# Fitting a minibinder to phosphoribosylglycinamide formyltransferase

A lone phenylalanine marks the binding site on our target, phosphoribosylglycinamide formyltransferase, an enzyme of purine biosynthesis. It sits in a loop, with a leucine and a proline as its neighbours. Every structure and every change in binding described here is a computed prediction, and none has been measured.

The target sequence is: MNKTPIAVLISGRGSNMNALIEACARSEYPARIALVLSNNPDAAGLETARQAGLATLAIDHRLFPKDRTGHEKAIDEALTRAGVKVVCLAGYMRVLTPYLVGRWSGHMLNIHPSLLPLYPGLDTHERALAAGDSRHGCTVHLVTDGVDEGPILQQAEVPILSGDTADSLAKRVLEQEHQLYPAALAAFLS

The starting design, a 90-residue minibinder, is: DDDDDDEYSEEEEEKILKEGKKLYEKWKKAKTEEEKKEVANQVIDFFKKNGFLSSSSSSFFFDSPEVLIDILRLALQSYSKNLKKRKKQQ

Structure prediction before any mutation:
């Protein structure tokens, strides 16, 4: 099978990266991870990826003082040389500039812990609980210039249960993210 | 994030720029694969010396020294631009 080379961008532990690693290990899955990249040389997910036998790269933003676009150009050079065709954000915490978004337009995916367009931005679990919602969930979408605004590829719902805290709801959503992201990526590549 | 109270002093940035430029010139003059690997290793040591790599969780793409050199080149452009701005503000 001729698998599509992807990159996974992380800033920390990267539990969604772990789900993608597991999916890509299956021979029938349509993607392979060509590069795991982080802005944080101390991101725990880099060691996880290395132990899984994957190419890893850390590009510390301090190499590019006051130059977010310069940092993104370095990321793009690495992605291009690794032959990456699709970029998957998995807990990448730096705010993207129009440079990287534009370079990978139509080819960059993100997962967000809400049923977009509900609750863009931070603290989605707290906000859903405060609103009294009965349903919550996660969304895989294409990245565009607008925060959490790109075309929706797939969503998964979870119930909000009596007695839920932000932590218990976050855990339930995260379990669905681990199923949703690999499924949405496979469908995107079909 | 670019809220960066961890900036090097101007003197440290000038030193980083000077050392990095020497390594980039070595790369341009390298002709053999062994010479290129040696420059790539020196660039890795340079990044470690200046705190851009951690010892325990760092990973670099050793199979492609060109990626590493592209990162160096872009970093040198960023440092040169930043130093010009800092000197102008003083």
């Amino acid at each position: 099978m001729n698998k599509t080379p992807i990159a996974v961008l992380i800033s920390g532990r990267g539990s969604n990266m772990n789900a993608l690693i597991e999916a890509c290990a299956r021979s029938e899955y349509p993607a392979r991870i060509a590069l795991v990249l982080s802005n944080n040389p101390d991101a725990a997910g880099l060691e996880t990826a290395r132990q899984a036998g994957l190419a890893t790269l850390a590009i510390d933003h301090r190499l590019f003082p006051k130059d977010r676009t310069g940092h993104e150009k370095a990321i793009d050079e690495a992605l291009t040389r690794a032959g990456v065709k699709v970029v998957c954000l998995a807990g990448y915490m730096r705010v993207l500039t129009p440079y990287l978004v534009g370079r990978w337009s139509g080819h960059m995916l993100n997962i967000h812990p809400s049923l977009l367009p509900l609750y863009p931005g931070l603290d989605t679990h707290e906000r859903a609980l405060a609103a009294g919602d009965s349903r919550h969930g996660c969304t895989v979408h294409l990245v565009t210039d607008g925060v959490d605004e790109g075309p929706i590829l797939q969503q998964a719902e979870v119930p909000i249960l009596s007695g839920d805290t932000a932590d218990s709801l976050a855990k339930r959503v995260l379990e669905q993210e681990h199923q949703l992201y690999p499924a949405a990526l496979a469908a995107f590549l079909s | 994030d670019d809220d960066d109270d961890d900036e090097y002093s101007e003197e440290e940035e000038e030193k980083i720029l000077k050392e990095g430029k020497k390594l980039y010139e070595k790369w341009k003059k390298a002709k053999t694969e062994e010479e290129k690997k040696e420059v790539a290793n020196q660039v890795i040591d340079f990044f470690k010396k200046n705190g851009f790599l951690s010892s325990s969780s760092s990973s670099f793409f050793f199979d492609s020294p060109e990626v590493l050199i592209d990162i160096l080149r872009l970093a040198l452009q960023s440092y040169s631009k930043n130093l010009k701005k800092r000197k102008k503000q003083q």

At the start, the binder's fourth helix runs across target I59, L63, F64 and P65 and along the target helix bearing K73, A74, E77, A78 and R81. The binder's third helix meets target A55 and T56, while its acidic N-terminal tail reaches target K66 and R68.

## Trial 1: V67->S/K81->F

Both positions lie in the binder's fourth helix, where V67 rests against target A78 and R81, and K81 only grazes target D67. Set against the starting design, the variant is predicted to bind far less well, and it is dropped.

S67 hydrogen-bonds to target E77 but leaves A78 and R81, and F81 finds no lasting partner. Despite some new contacts elsewhere, binder D70 loses its salt bridge to target R81, and binder I71 parts from target I59. Giving up valine's nonpolar surface is a plausible cause, though the two substitutions cannot be separated.

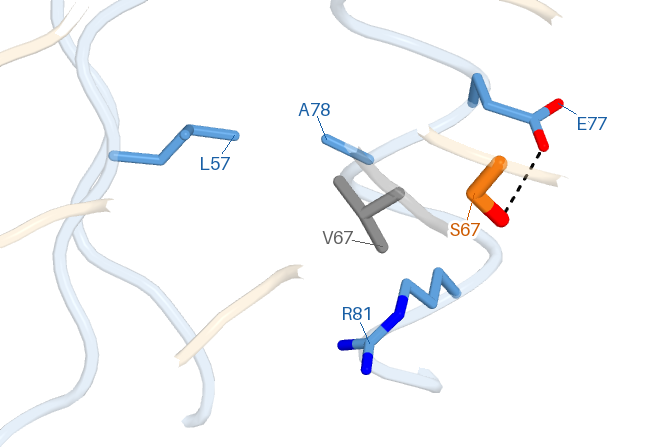
V67->S near target L57, E77, A78 and R81, with the old side chain in gray, the new one in orange and the target's residues in blue. Here and below, any dashes link polar atoms that lie close in one sampled model; the description keeps to bonds found in a majority of the models.

## Trial 2: S78->A

Binder S78, in the fourth helix, lies against target F64 and hydrogen-bonds to target D67. For S78->A, predicted binding is higher, and the variant becomes the best design so far.

Alanine touches both residues without the hydrogen bond, and binder D6 and E7 gain salt bridges to target K66 and R62. A methyl group probably suits the neighbouring aromatic ring better than a hydroxyl does, and alanine also favors a helix. A hydrogen bond is not always worth keeping, since its partners must give up water to form it.

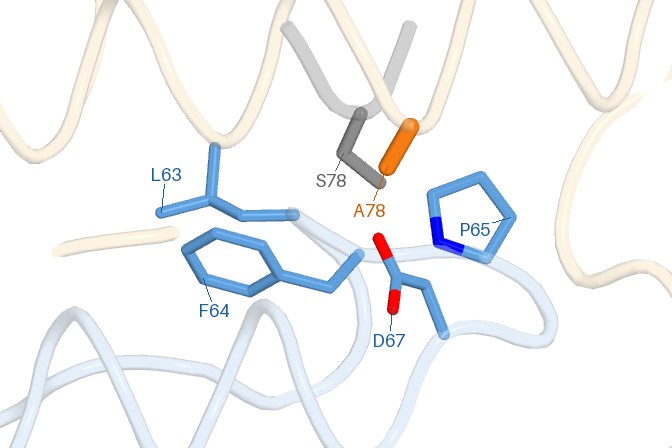
S78->A beside target L63, F64, P65 and D67.

## Trial 3: D4->K

Binder D4, in the tail, makes a backbone hydrogen bond with target K66. D4->K is predicted to be binding-neutral and is not kept.

The lysine has no persistent contact with the target. That a charge reversal matters so little suggests a mobile tail that can move away at little cost.

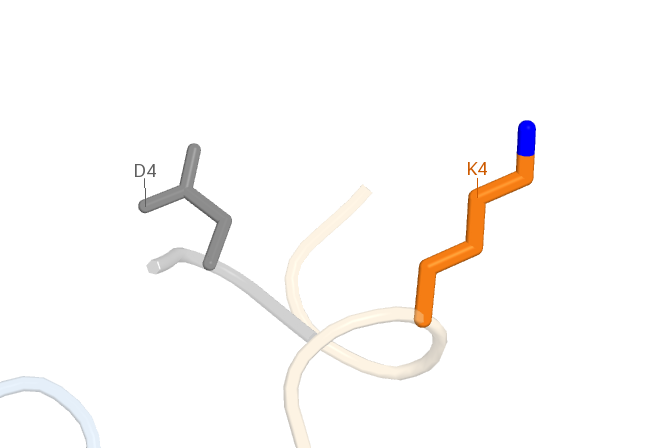
D4->K, with the old binder laid onto the new pose and no target residue near enough to draw.

## Trial 4: D1->L

At the tip of the tail, binder D1 forms a salt bridge with target R68. Once leucine takes its place, the binder is expected to bind as before, so D1 stays.

L1 settles on nothing, while binder F60 picks up target A78 and A82. The lost salt bridge is probably worth little, as is common for charge pairs surrounded by water.

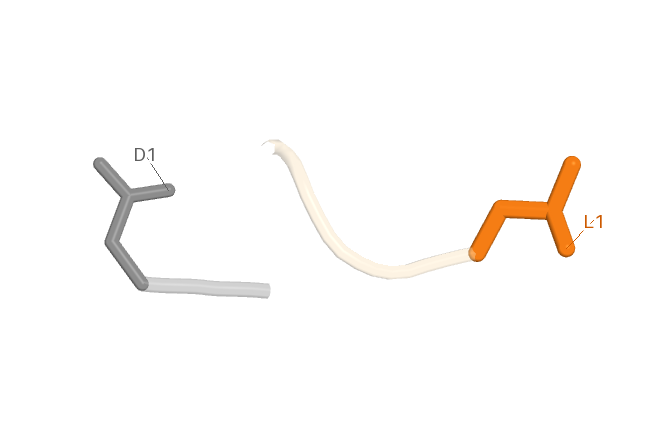
D1->L, with the old binder superposed on the new pose and no target residue within drawing range.

## Trial 5: V67->L/K85->R

In the fourth helix, binder V67 now touches target E77, A78 and R81, whereas binder K85 has no regular partner. Between this variant and the best design so far, the predicted advantage goes to the variant, and both substitutions are carried forward.

L67 keeps valine's partners, and R85 reaches target K66 despite their like charges. Binder S59 and F60 gain hydrogen bonds to the backbone of target T56, although the salt bridge from binder D6 disappears. Leucine may better cover A78 and the nonpolar stems of the charged side chains around it, but R85 could share the credit.

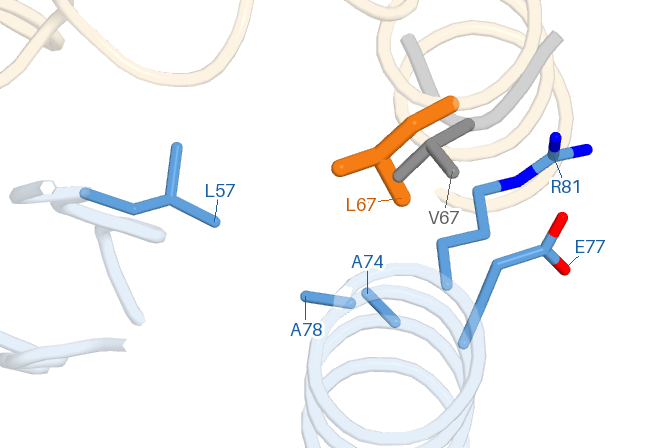
V67->L among target L57, A74, E77, A78 and R81.

## Trial 6: A75->I

Binder A75, also in the fourth helix, nestles against target L63 and F64. With A75->I, the modelled association deteriorates sharply, and alanine is retained.

Isoleucine touches only F64. Binder F47 loses target L63, and binder F52 loses target D60 and R62; new contacts from the tail and from binder S54 and S57 evidently do not compensate. The likely explanation is crowding: a branched side chain in a space suited to a methyl group pushes the surrounding surfaces apart.

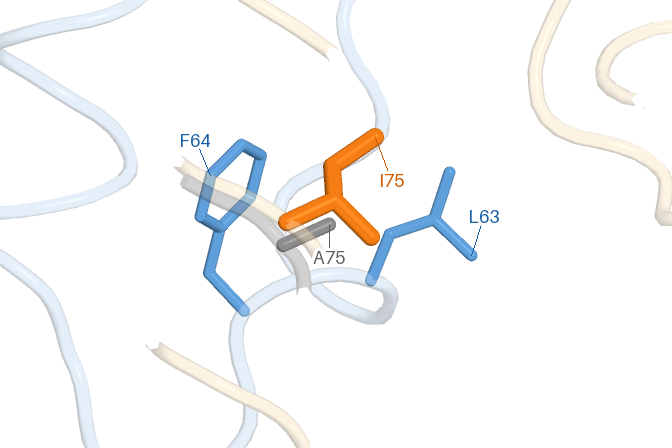
A75->I next to target L63 and F64.

## Trial 7: F60->Y

Binder F60, in the third helix, contacts target L35, L57 and A82, and its backbone hydrogen-bonds to that of target T56. Compared with the best design so far, the variant is indistinguishable in predicted binding and is set aside.

Tyrosine keeps L35 and L57 but loses A82, and the hydrogen bonds from binder positions 59 and 60 to target T56 lapse. Keeping a ring against the two leucines may be what matters most here.

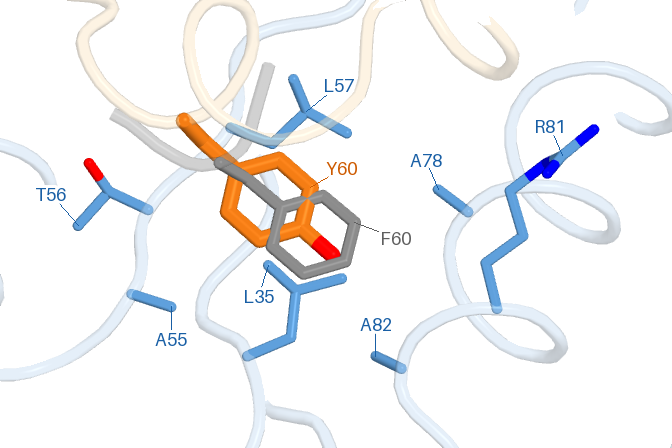
F60->Y with target L35, T56, L57 and A82 among its surroundings.

## Trial 8: D2->S

Binder D2, in the tail, now only brushes target R68. For D2->S, computed binding is steady, and the substitution is not taken up.

Serine makes no lasting contact, and there was probably little to lose.

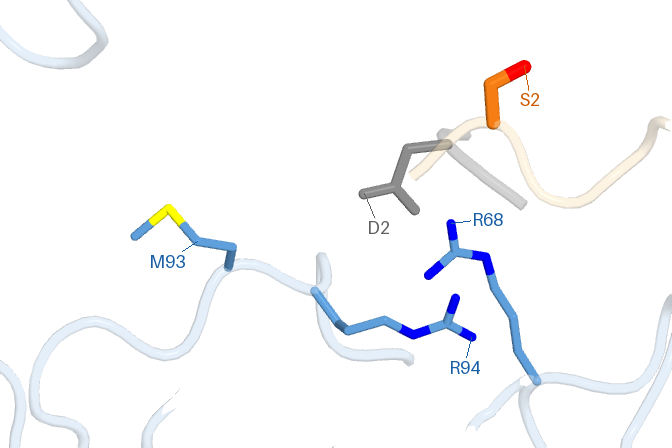
D2->S near target R68, M93 and R94.

## Trial 9: D4->Q/S64->Q

Binder D4 has its backbone hydrogen bond with target K66, and binder S64, in the loop before the fourth helix, skims target R81. The pair is predicted to be neutral for binding and is left behind.

Q4 preserves the backbone bond, which needs no particular side chain, and Q64 remains marginal. Binder D3 loses a salt bridge to target R94 with no evident penalty.

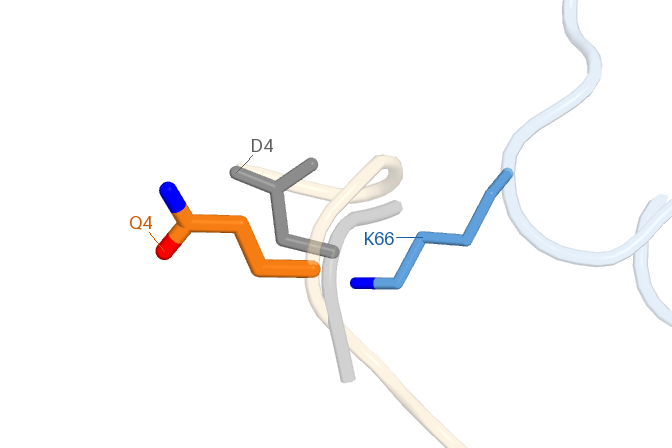
D4->Q beside target K66.

## Trial 10: L53->Q/S56->A

Both positions lie in the binder loop before the third helix. L53 lightly touches target P41 and A58, while S56 leans on target E47 and makes a backbone hydrogen bond with target T56. Once both are replaced, the binder is predicted to bind more loosely, so neither substitution is kept.

Q53 stays peripheral, and A56 retains only a faint contact with target T56. Binder S59 and F60 also lose their hydrogen bonds to that threonine, although binder K81 gains a salt bridge to target D67. The loop may have lost the shape that lines it up with the target's strand. However, the S59 and F60 bonds lapse harmlessly in trial 7, so their loss is unlikely to be the whole explanation.

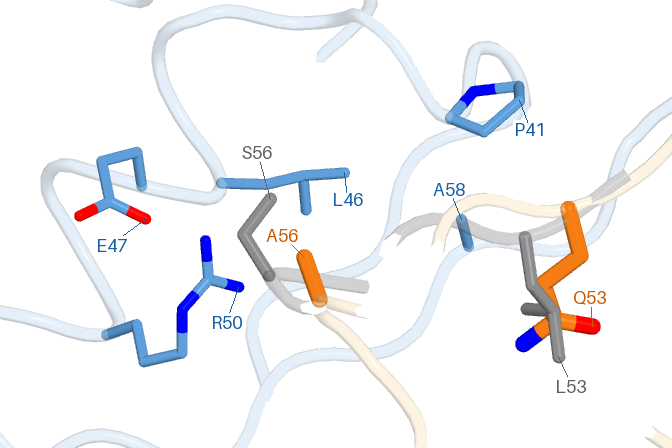
S56->A and L53->Q near target P41, L46, E47, R50 and A58.

## Trial 11: F61->Y/I71->V

Binder F61, in the third helix, lies on target L57, and binder I71, in the fourth, meets target I59. The predicted comparison favors the variant, which becomes the best design so far with both substitutions.

Y61 keeps L57 and adds a hydrogen bond to the backbone of target A58, while the smaller V71 still reaches I59. The hydroxyl may anchor the ring, or valine may ease a tight fit; this trial cannot tell which.

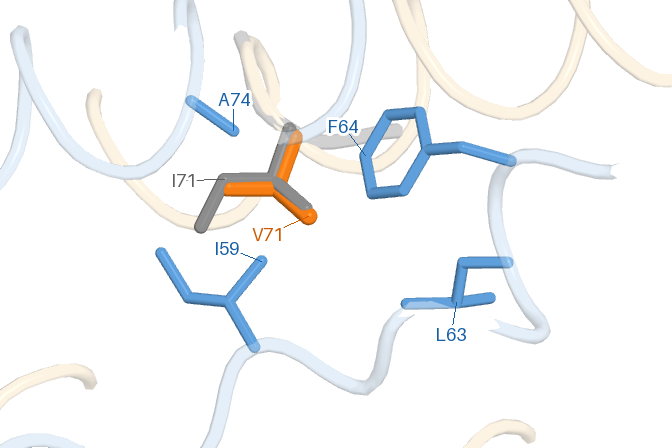
I71->V facing target I59, L63, F64 and A74.

## Trial 12: D5->E/F60->Y

Binder D5, in the tail, grazes target K66. Binder F60 now touches target L35, L57, R81 and A82, besides its backbone bond to target T56. With D5->E/F60->Y, the modelled association seems to hold, and the best design so far is unchanged.

E5 is as marginal as the aspartate. Y60 keeps most of phenylalanine's contacts and hydrogen-bonds to the backbone of target R81 and A82. Those bonds may only repay the cost of taking the hydroxyl out of water.

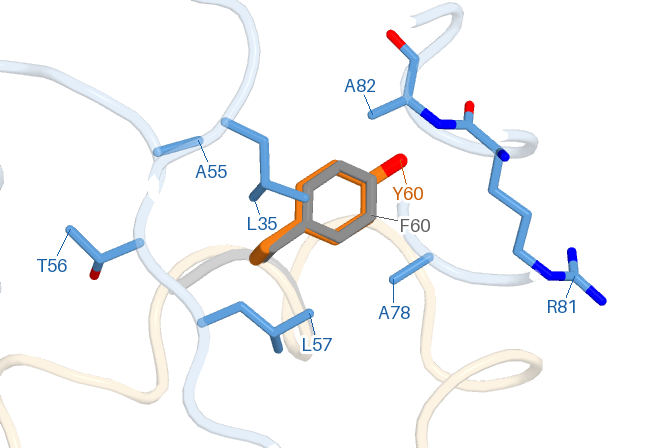
F60->Y near target L35, T56, L57, R81 and A82.

## Trial 13: L67->E/D70->E

In the fourth helix, binder L67 covers target E77, A78 and R81, and binder D70 forms a salt bridge with that arginine while lying close to the like-charged E77. Against the best design so far, the variant's predicted binding is far inferior, and it is discarded.

No reliable bound structure emerges, so the new contacts are unknown. Plausibly, E67 puts a charge where nonpolar surface is needed, and both glutamates may be repelled by target E77.

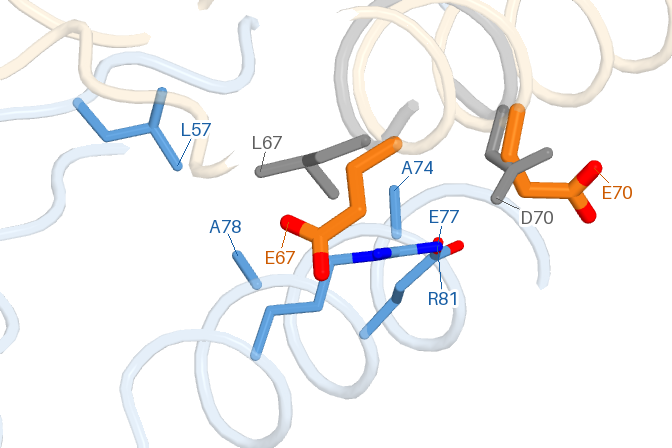
L67->E and D70->E, with the variant laid onto the earlier design's pose, near target L57, A74, E77, A78 and R81.

## Trial 14: D4->Q/L53->W

Binder D4 now adds salt bridges with target R68 and R94 to its backbone bond with target K66. Binder L53 sits in its loop, just within reach of target P41 and A58. For this pair, predicted binding is lower, and neither substitution is retained.

Q4 keeps only the backbone bond. W53 merely brushes P41, which binder S54 now also contacts. Earlier tolerance at position 4 casts suspicion on the bulky tryptophan, but D4 has more to lose in this design, so the cause remains open.

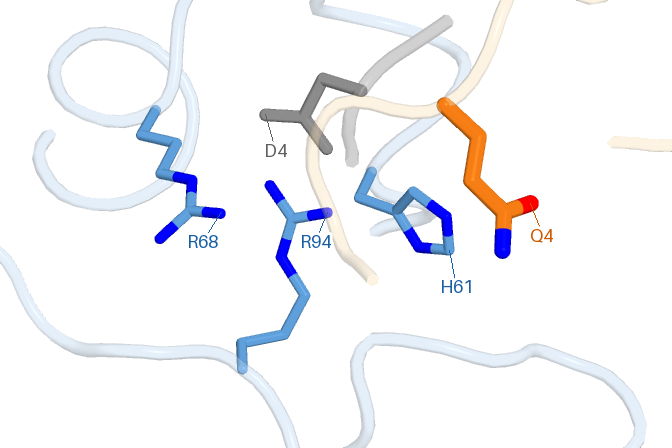
D4->Q near target H61, R68 and R94.

## Trial 15: D6->E/F60->Y

Binder D6, in the tail, makes slight contact with target K66, and binder F60 lies among target L35, L57, R81 and A82. D6->E/F60->Y leaves predicted binding about level and is not carried forward.

E6 rests more fully on K66, binder L53 settles against target A58, and Y60 again hydrogen-bonds to the backbone of target R81 and A82. The added contacts bring no clear gain, and the two aromatic residues appear interchangeable at position 60.

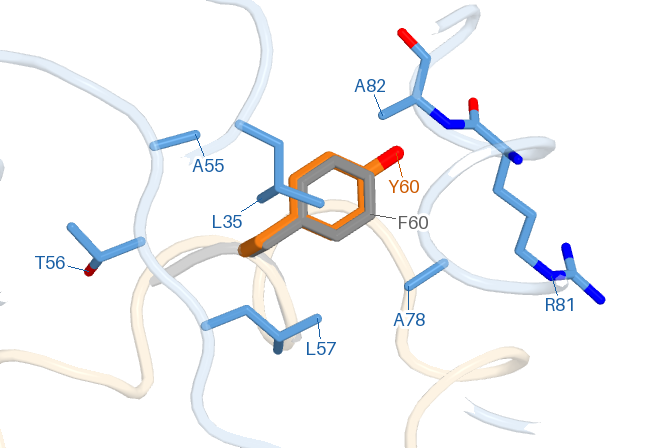
F60->Y amid target L35, L57, A78, R81 and A82.

## Trial 16: E66->R/L67->R

Near the start of the fourth helix, binder E66 has only glancing contact with target E77 and R81, while binder L67 lies against both and against target A78. With the two arginines in place, the binder is predicted to bind far more loosely, and the variant is rejected.

The bound arrangement is too uncertain for its contacts to be read. Repulsion from target R81 and the loss of leucine's nonpolar surface are both reasonable suspects. Every variant with a polar or charged residue at position 67 fares much worse, although each carries a second substitution.

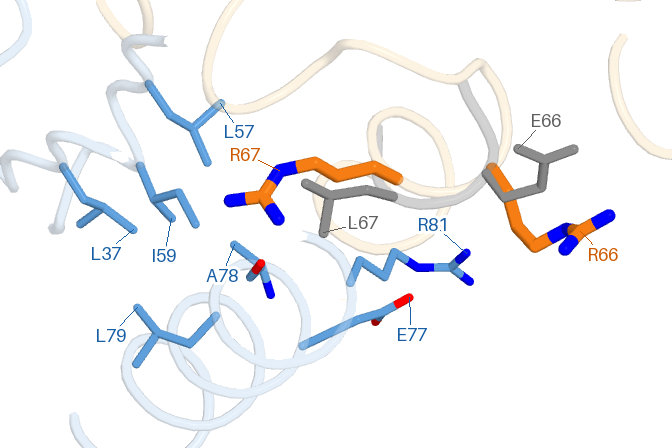
L67->R and E66->R, with the variant laid onto the earlier design's pose, near target L57, I59, E77, A78 and R81.

## The resulting design

The best design overall comes from trial 11 and carries F61->Y/V67->L/I71->V/S78->A/K85->R. It is predicted to bind far better than the starting design, and its interface is modelled with confidence.

Its sequence is: DDDDDDEYSEEEEEKILKEGKKLYEKWKKAKTEEEKKEVANQVIDFFKKNGFLSSSSSSFYFDSPELLIDVLRLALQAYSKNLKRRKKQQ

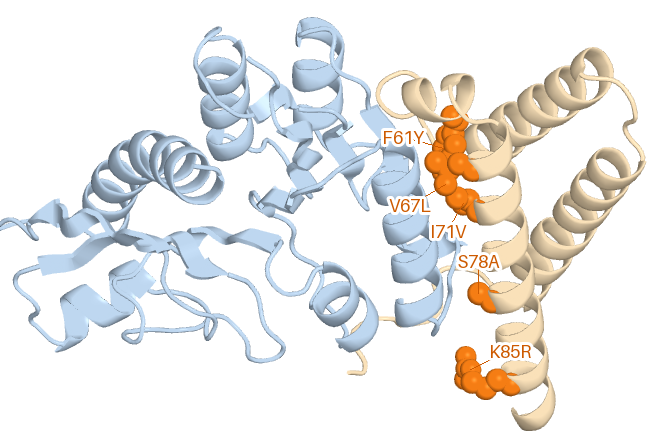
The whole final complex, with the target in pale blue, the binder in pale orange and the side chains that differ from the start as orange spheres.

## What this target wants from a binder

The predictions favor a closely fitted, largely nonpolar face on the binder's fourth helix. Alanine suits binder positions 75 and 78, against the target's L63 and F64 patch, and each has support from a single substitution. Leucine at 67 over target A78 and valine at 71 against target I59 belong to improved designs, though each arrives with another change, as does R85. Binder D70 pairs with target R81. Binder F47, F52, L74 and Y79 complete the contact around target L63 and F64, but are never varied.

Along the target strand from T56 to A58, the predictions favor aromatic rings and backbone hydrogen bonds: phenylalanine or tyrosine at binder position 60, tyrosine at 61, and the preceding loop left with its L53 and S56. The acidic tail tolerates individual changes, and its salt bridges seem to count for little.

The changes to avoid, on these predictions, are branched bulk at binder position 75 and, with less certain attribution, a polar or charged side chain at 67 and alterations to the loop at 53 and 56.